Substitutions in a minibinder against bacterial dTTP/UTP pyrophosphatase

The target is a bacterial dTTP/UTP pyrophosphatase: MDLVLASASPRRREILQTAGIAFQVRPADVDESVEASETPEQYVERLAETKARAVWRAGEVTLGADTTVVVDGRILAKPEDAEEATAMLEMLSGRTHEVLTGYCLYDGSTARTGVERTLVRFLPLSAAEIAAYVASGEPFDKAGGYGVQGLASKFIDRIEGCYFNVVGLPAARIYGLLAEVGRDDGR

The starting minibinder is: RRPPDRDSERRALLFLKQGLRPRRRSSRANQERIFWRDFRSLRRYFSPAEFRRIERAQATPGGYERLRRFFERNIRRGYRAALDRLRAFLAR

The predicted pose of the binder on its target:
Amino acid sequence: MDLVLASASPRRREILQTAGIAFQVRPADVDESVEASETPEQYVERLAETKARAVWRAGEVTLGADTTVVVDGRILAKPEDAEEATAMLEMLSGRTHEVLTGYCLYDGSTARTGVERTLVRFLPLSAAEIAAYVASGEPFDKAGGYGVQGLASKFIDRIEGCYFNVVGLPAARIYGLLAEVGRDDGR
Amino acid sequence: RRPPDRDSERRALLFLKQGLRPRRRSSRANQERIFWRDFRSLRRYFSPAEFRRIERAQATPGGYERLRRFFERNIRRGYRAALDRLRAFLAR
């Protein structure tokens, strides 16, 4: 199987590499704008499929993915400045929120899509803790203003579901889909 | 009319600011729909008359761009200041 990851994400590359899944990288360059009528689930699933289809070539299987943080039914993007990052962390503080990853495995005829949902619970955060974390610079390249693998790990006391989904790719779900593609090929 | 608490106001402005982000590949129509959907979360900060002026601006050719530029220019001074300036602009 010639698996191609349609993502430039270093975290998704690391997840596949560590799991021992062979792949090549061909980043997709697609319109990532939210559509006004979409739920967060619809958004991440559509983007995953769009990315997988955009880079597909004959003889390949492409993997598209898109990950976002959802609070109160609303998507939290990457913060652009310290005030935005602070507001996001205040919103997440002391609450459980969702991380959604849309995924698509496309073989040229069939798009196998879905959405993986993981619940993440933050401890209550003090203003000083939020200020220190924002000052670290870690929030600014991550949806929701935090990364589970870094300095915010000490703020998270429970994850219900796939940890790797929070990082950026639900490895076990993807592995199961790859096995399905291998069986259906019959070779 | 009771002023919103500071946390609720900050959250509403967060989503408004996200809707104002440049989206080079998105259609103009989709950008406008997202902006107005998110801006609706600020309804509680305005009188009914003020909010009708916002809706009228939405229906006016160029209204989206004028409000977008006005808000973008003012949001760098802080979310509360940007909302207050927008409210003053709409009252004229």
């Amino acid at each position: 199987m010639d698996l191609v990851l349609a993502s430039a994400s270093p975290r998704r590359r690391e997840i596949l590499q560590t799991a021992g899944i062979a792949f090549q990288v061909r980043p997709a360059d697609v319109d990532e704008s939210v559509e006004a009528s979409e739920t967060p689930e619809q958004y991440v699933e559509r983007l995953a499929e769009t990315k997988a289809r955009a880079v597909w070539r004959a003889g390949e299987v492409t993997l598209g993915a898109d990950t976002t943080v959802v609070v109160d039914g609303r998507i939290l993007a990457k913060p652009e400045d310290a005030e935005e990052a602070t507001a996001m962390l205040e919103m997440l503080s002391g609450r459980t929120h969702e991380v959604l990853t849309g995924y698509c495995l496309y073989d040229g005829s069939t798009a196998r899509t879905g959405v993986e949902r993981t619940l993440v619970r933050f401890l209550p955060l003090s203003a000083a803790e939020i200020a220190a974390y924002v000052a670290s610079g870690e929030p600014f390249d991550k949806a929701g203003g935090y990364g589970v693998q870094g300095l915010a790990s000490k703020f998270i006391d429970r994850i219900e579901g796939c940890y790797f989904n929070v990082v950026g790719l639900p490895a076990a779900r993807i592995y199961g889909l790859l096995a399905e593609v291998g069986r259906d090929d019959g070779r | 009319r009771r002023p919103p608490d500071r946390d609720s106001e900050r959250r509403a402005l967060l989503f408004l600011k996200q809707g104002l982000r440049p989206r080079r590949r998105s259609s103009r129509a989709n950008q406008e729909r997202i902006f107005w959907r998110d801006f609706r979360s600020l309804r509680r900060y305005f009188s009914p008359a003020e909010f009708r002026r916002i809706e009228r601006a939405q229906a006016t050719p160029g209204g989206y761009e004028r409000l977008r530029r006005f808000f973008e220019r003012n949001i760098r001074r802080g979310y509360r200041a940007a909302l207050d300036r927008l409210r003053a602009f709409l009252a004229r």

All structures and binding outcomes described here come from computation, not from measurement.

Round 1 changes D to R at position 7, in the binder's first helix, where the aspartate sits close to the like charge of target E90. The modelled interaction gets stronger, and this variant becomes the template for further substitutions. R7 lies against E90 and forms a salt bridge with it, while binder R10 and L14 pick up contacts with target T86 and A87, respectively. The gain probably comes from turning a repulsion into an attraction.

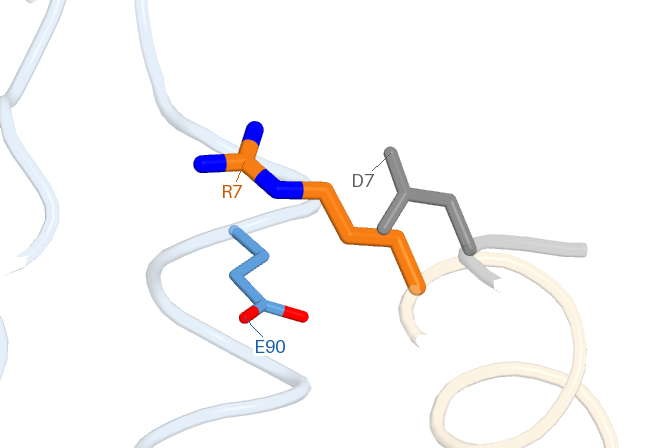
D to R at position 7, with the old side chain in gray, the new one in orange and target E90 in blue. In every panel, a dashed line is a polar contact in that particular model; only those that persist from model to model count as bonds in the text.

Round 2 tries R to H at position 11, one helical turn along, where the arginine rests on target M91. Computed binding is about the same, so the template keeps R11. The histidine touches target A87, E90 and M91 and makes a hydrogen bond to E90, but these extra contacts bring no net advantage.

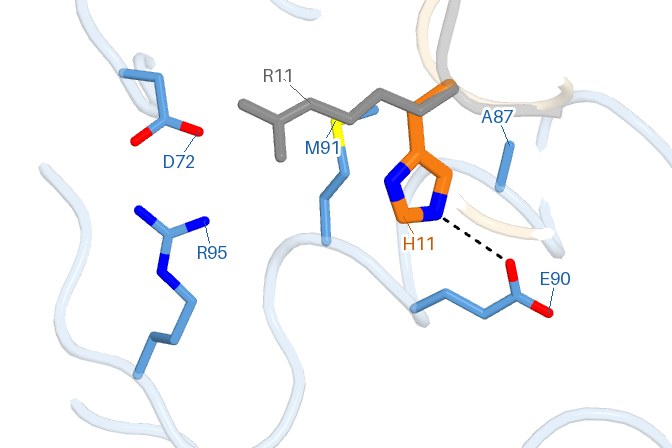
R to H at position 11, with target D72, A87, E90, M91 and R95.

Round 3 substitutes F to H at position 15. This first-helix phenylalanine nestles against target R74, L76 and M91. The result is a large predicted loss, and F15 stays. The variant cannot be placed on the target with confidence, so there are no new contacts to read. A smaller, more polar ring is probably a poor match for the greasy surface offered by leucine, methionine and the aliphatic stem of arginine.

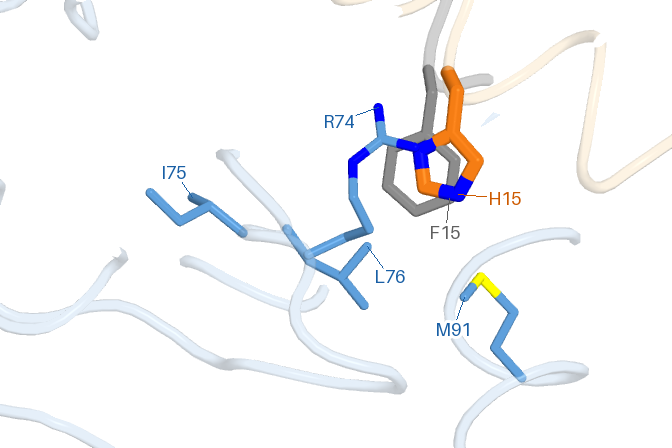
F to H at position 15, with target R74, I75, L76 and M91.

In round 4 the substitution is F to L at position 46, a binder loop residue with no persistent contact to the target. Computed binding goes up, and L46 joins the template. The leucine makes no lasting contact either, and binder R10 loses its packing against target T86 and A87. The contacts do not explain the gain.

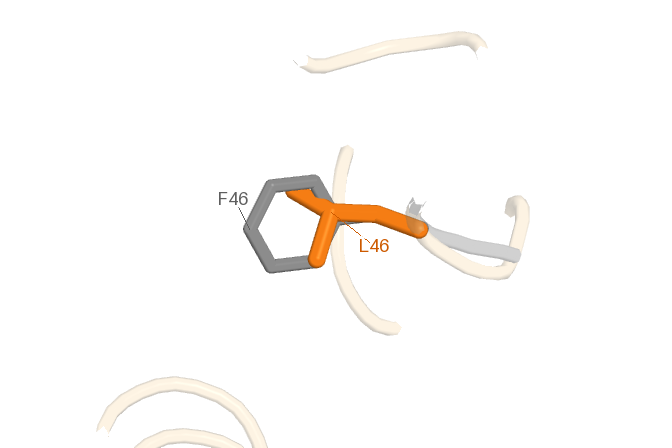
F to L at position 46, with no target residue near enough to draw.

Round 5 changes F to V at position 39, in the second helix, where the phenylalanine has no regular partner on the target. The variant is a better predicted binder, and V39 is carried forward. The valine likewise finds no partner. An effect on how the binder's own helices fit together is possible, though the interface offers no evidence for it.

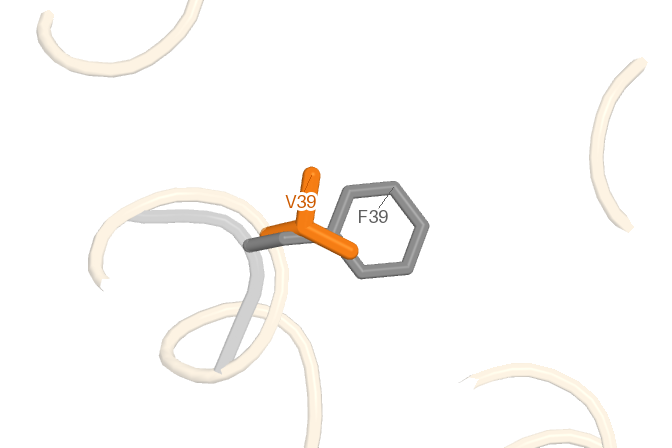
F to V at position 39, with no target residue within drawing range.

Round 6 takes T to A at position 60, a loop site that does not consistently touch the target. The modelled interaction is essentially unchanged, and the template retains T60. Alanine also stays out of the interface, which fits the neutral result.

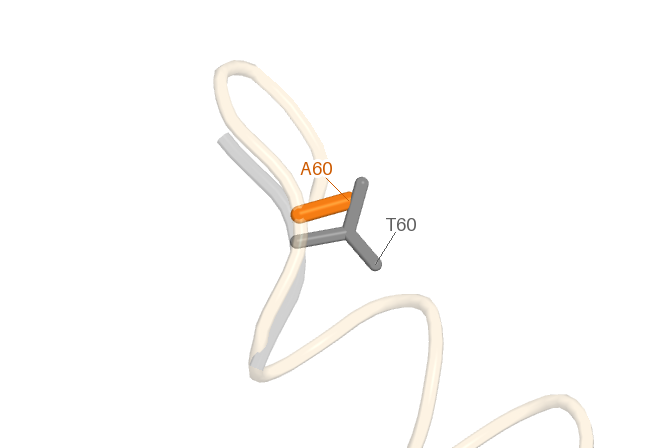
T to A at position 60, with no target residue close enough to show.

Round 7 tries F to E at position 15, replacing the ring that lies against target R74, L76 and M91. Computed binding goes down sharply, and the substitution is dropped. No reliable bound arrangement emerges. Glutamate could in principle pair with target R74, but losing the ring and putting a charge beside L76 and M91 probably costs much more.

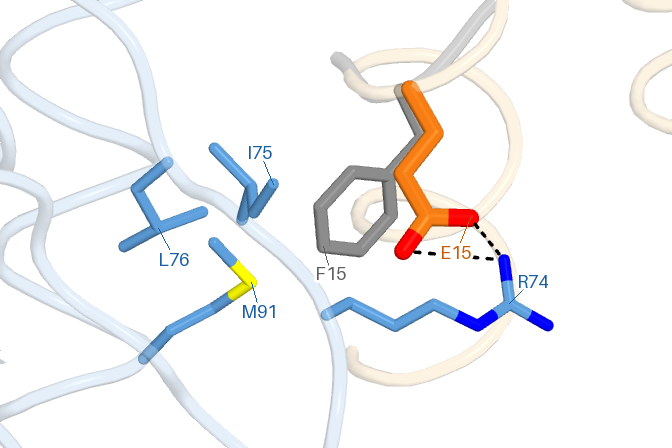
F to E at position 15, with target R74, I75, L76 and M91.

Round 8 moves to the fifth helix with Y to R at position 79. The tyrosine leans on target E83 and also makes a backbone hydrogen bond to it. This variant underperforms in silico, so Y79 remains. The arginine holds no stable contact with the target, despite the acidic residues nearby. Complementary charge on a flexible side chain apparently cannot replace the fit of the tyrosine.

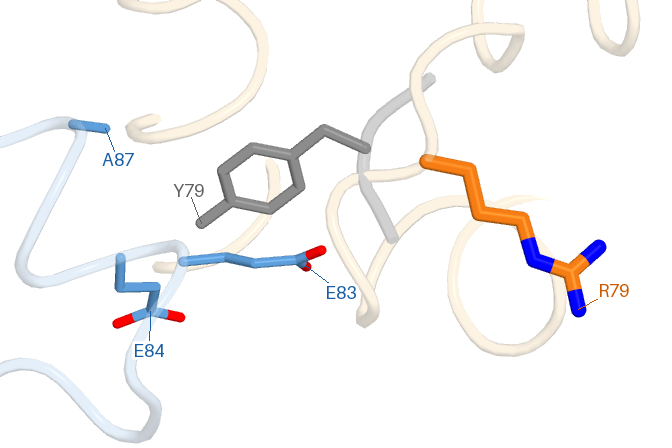
Y to R at position 79, with target E83, E84 and A87.

Round 9 makes the substitution Y to H at position 79, again replacing the residue that packs and hydrogen bonds with target E83. The variant is a far poorer predicted binder and is set aside. Histidine still touches E83, but the hydrogen bond is gone. So are the salt bridges from binder R11 to target D72 and binder R76 to target E80, and the contact of binder L14 with target A87. Taken with the arginine result, this suggests that tyrosine helps seat the binder in a way neither replacement reproduces.

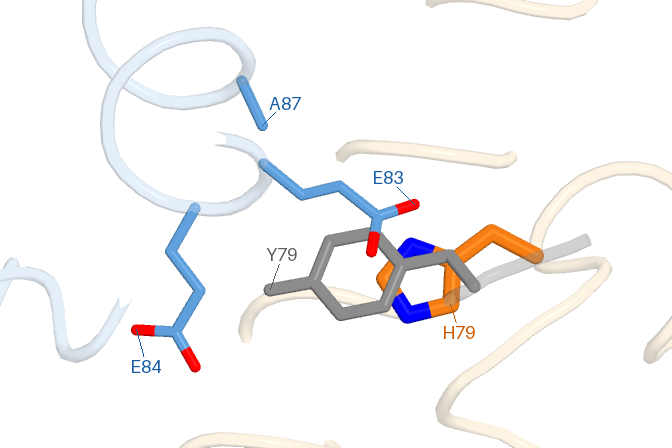
Y to H at position 79, with target E83, E84 and A87.

Round 10 changes Y to V at position 45, a second-helix residue without sustained target contact. There is a predicted gain, and V45 enters the template. The valine does not engage the target itself, but binder R7 adds a hydrogen bond to the backbone of target E90, and binder R10 recovers its packing on target T86 and A87. The effect is probably indirect, perhaps a small shift in how the first helix sits.

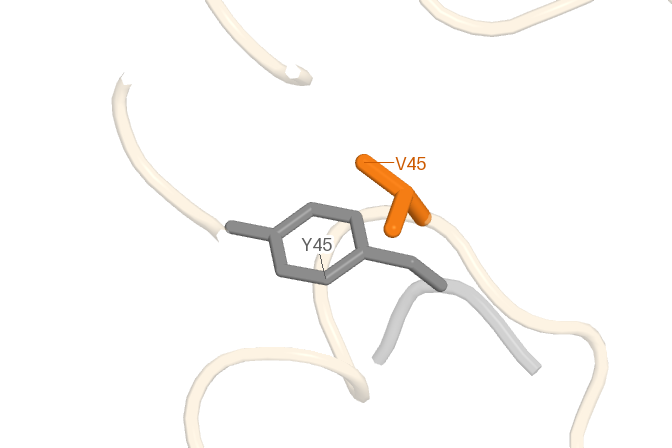
Y to V at position 45, with no target residue near enough to draw.

Round 11 tests K to Y at position 17, in the first helix. The lysine forms salt bridges with target E80 and D81 and lies against E84. The modelled interaction gets much weaker, and the template keeps K17. Tyrosine makes no dependable contact, binder R7 loses its hydrogen bond to the target E90 backbone, and binder R76 loses its salt bridge to target E80. This acidic cluster seems to need a positive charge that a bulky, neutral ring cannot supply.

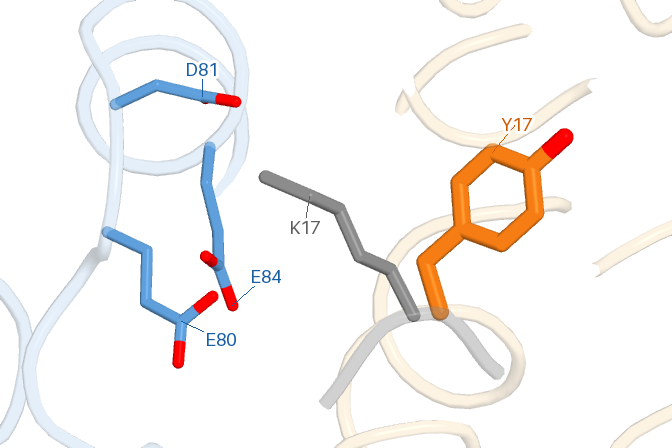
K to Y at position 17, with target E80, D81 and E84.

Round 12 substitutes I to A at position 34, where the second-helix isoleucine rests against target A36. Computed binding holds roughly level, and I34 stays. Alanine only grazes A36. Binder R10 gains packing on target E90, and binder R24 gains a salt bridge to target D31. Against that, binder R11, L14 and N30 lose their links to target D72, E84 and the V34 backbone, respectively. These changes may simply offset one another.

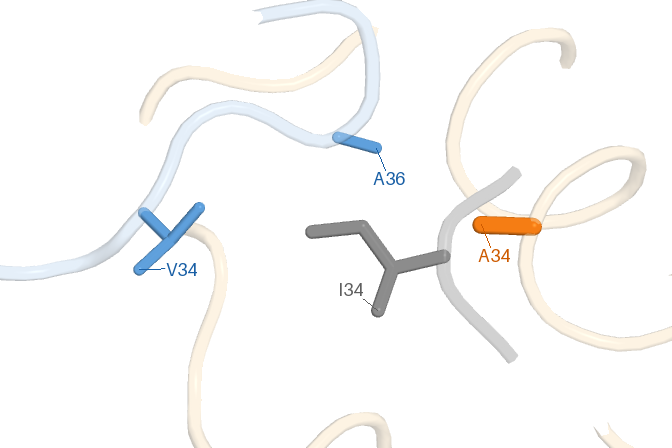
I to A at binder position 34, with target V34 and A36.

Round 13 changes R to L at position 10. The arginine stretches across target E83, T86 and A87 and forms a salt bridge with E90. A large predicted loss follows, so R10 is retained. Leucine touches target A87 and E90 but cannot make the salt bridge. Binder R6 pairs with E90 instead, while binder R7 stops packing there and ends up near the like charge of target R95, which binder R11 leaves. Binder L14 also loses target A87. Both the reach and the charge of arginine probably matter here.

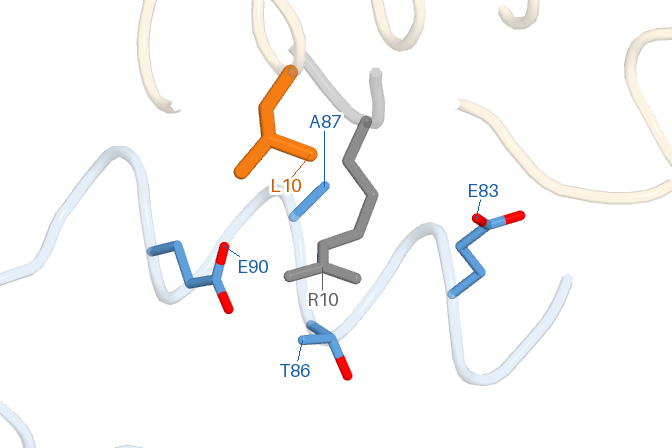
R to L at position 10, with target E83, T86, A87 and E90.

Round 14 tries R to K at position 21, in a binder loop. The arginine hydrogen bonds to the backbone of target K78, lies against E80 and forms salt bridges with E80 and E84. The two designs perform about equally in silico, and the template is unchanged. Lysine keeps the hydrogen bond and the packing but not the salt bridges, which suggests those bridges add little.

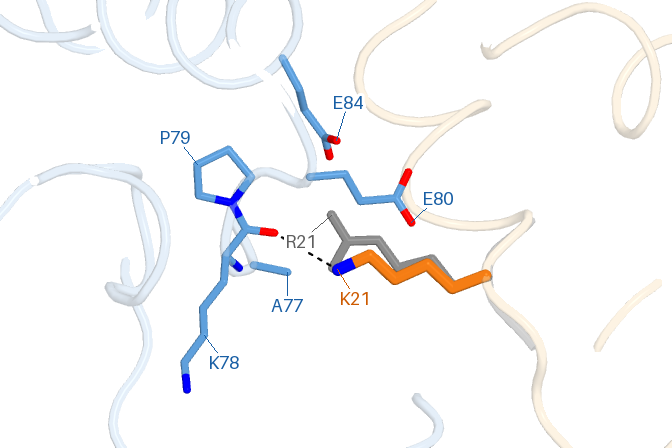
R to K at position 21, with target A77, K78, P79, E80 and E84.

Round 15 takes R to N at position 21, replacing the same partner of target K78, E80 and E84. Computed binding hardly moves, and R21 stays. Asparagine makes a hydrogen bond to target E80, while binder R25 trades its packing on target D31 for a backbone hydrogen bond to target S33. Binder R11 also moves away from target R95. Position 21 evidently manages without a positive charge, perhaps because a polar contact is enough.

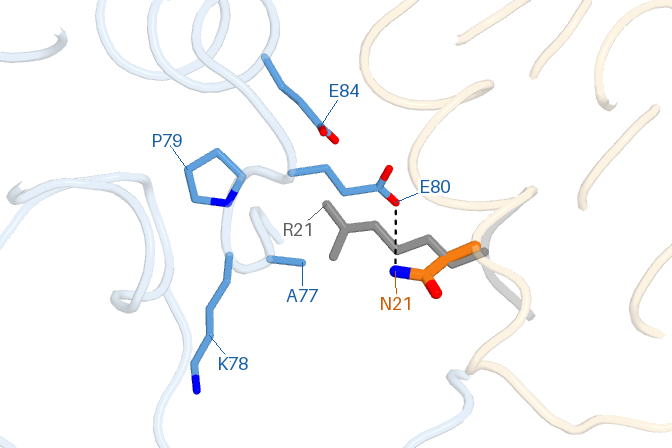
R to N at position 21, with target A77, K78, P79, E80 and E84.

Round 16 changes F to A at position 15, where the ring contacts target R74, L76 and M91. The variant underperforms by a wide margin in silico, and F15 is kept. Alanine reaches only R74, and a new salt bridge from binder R6 to target E83 does not compensate. Since alanine adds neither charge nor polarity, the likely problem it shares with histidine and glutamate is the loss of a large hydrophobic surface against target L76 and M91.

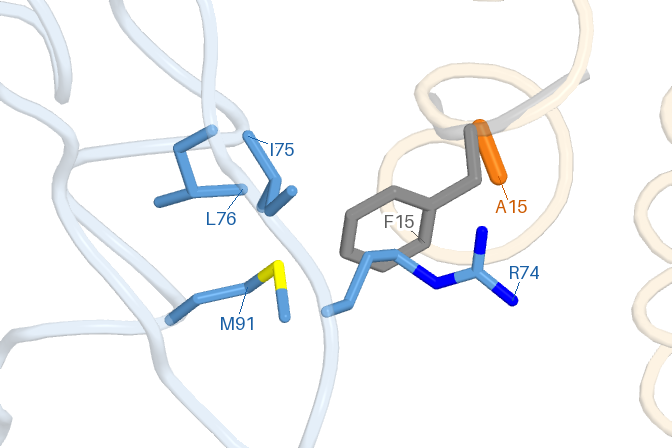
F to A at position 15, with target R74, I75, L76 and M91.

The best design of the series is the template from round 10, a far better predicted binder than the start. It carries D to R at position 7, F to V at position 39, Y to V at position 45 and F to L at position 46, and its interface is modelled with confidence.

Its sequence is: RRPPDRRSERRALLFLKQGLRPRRRSSRANQERIFWRDVRSLRRVLSPAEFRRIERAQATPGGYERLRRFFERNIRRGYRAALDRLRAFLAR

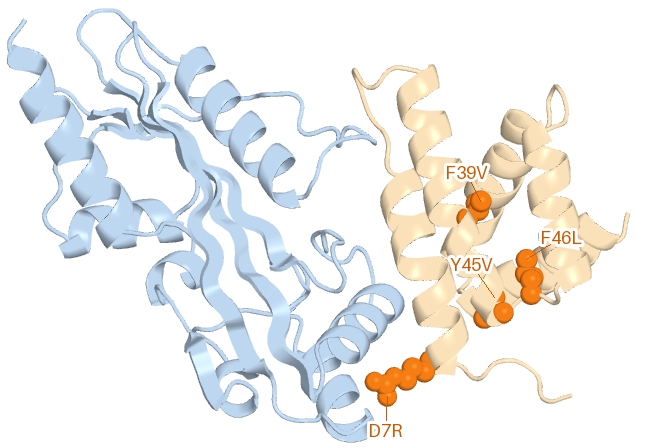
The whole final complex, with the target in pale blue, the binder in pale orange and the side chains that differ from the start as orange spheres.

The predictions favor a binder whose first helix presents a hydrophobic center flanked by positive charge. Binder F15 covers target L76 and M91, and histidine, glutamate and alanine there all bring large predicted losses. On one side, binder K17 meets target E80, D81 and E84. On the other, binder R7 and R10 meet target E90. Aspartate at position 7, leucine at 10 and tyrosine at 17 are all to be avoided. Outside that helix, position 79 favors tyrosine against target E83 over either arginine or histidine. Binder L14 packs against target E84, A87 and M88, and binder Q18 hydrogen bonds to the target backbone at I75 and A77, though neither is varied here.

Other contact positions are more forgiving, with histidine at 11, lysine or asparagine at 21 and alanine at 34 each leaving computed binding about where it is. Away from the contact surface, the predictions favor valine at 39 and 45 and leucine at 46 over the original aromatic residues, probably through indirect effects on the binder's shape.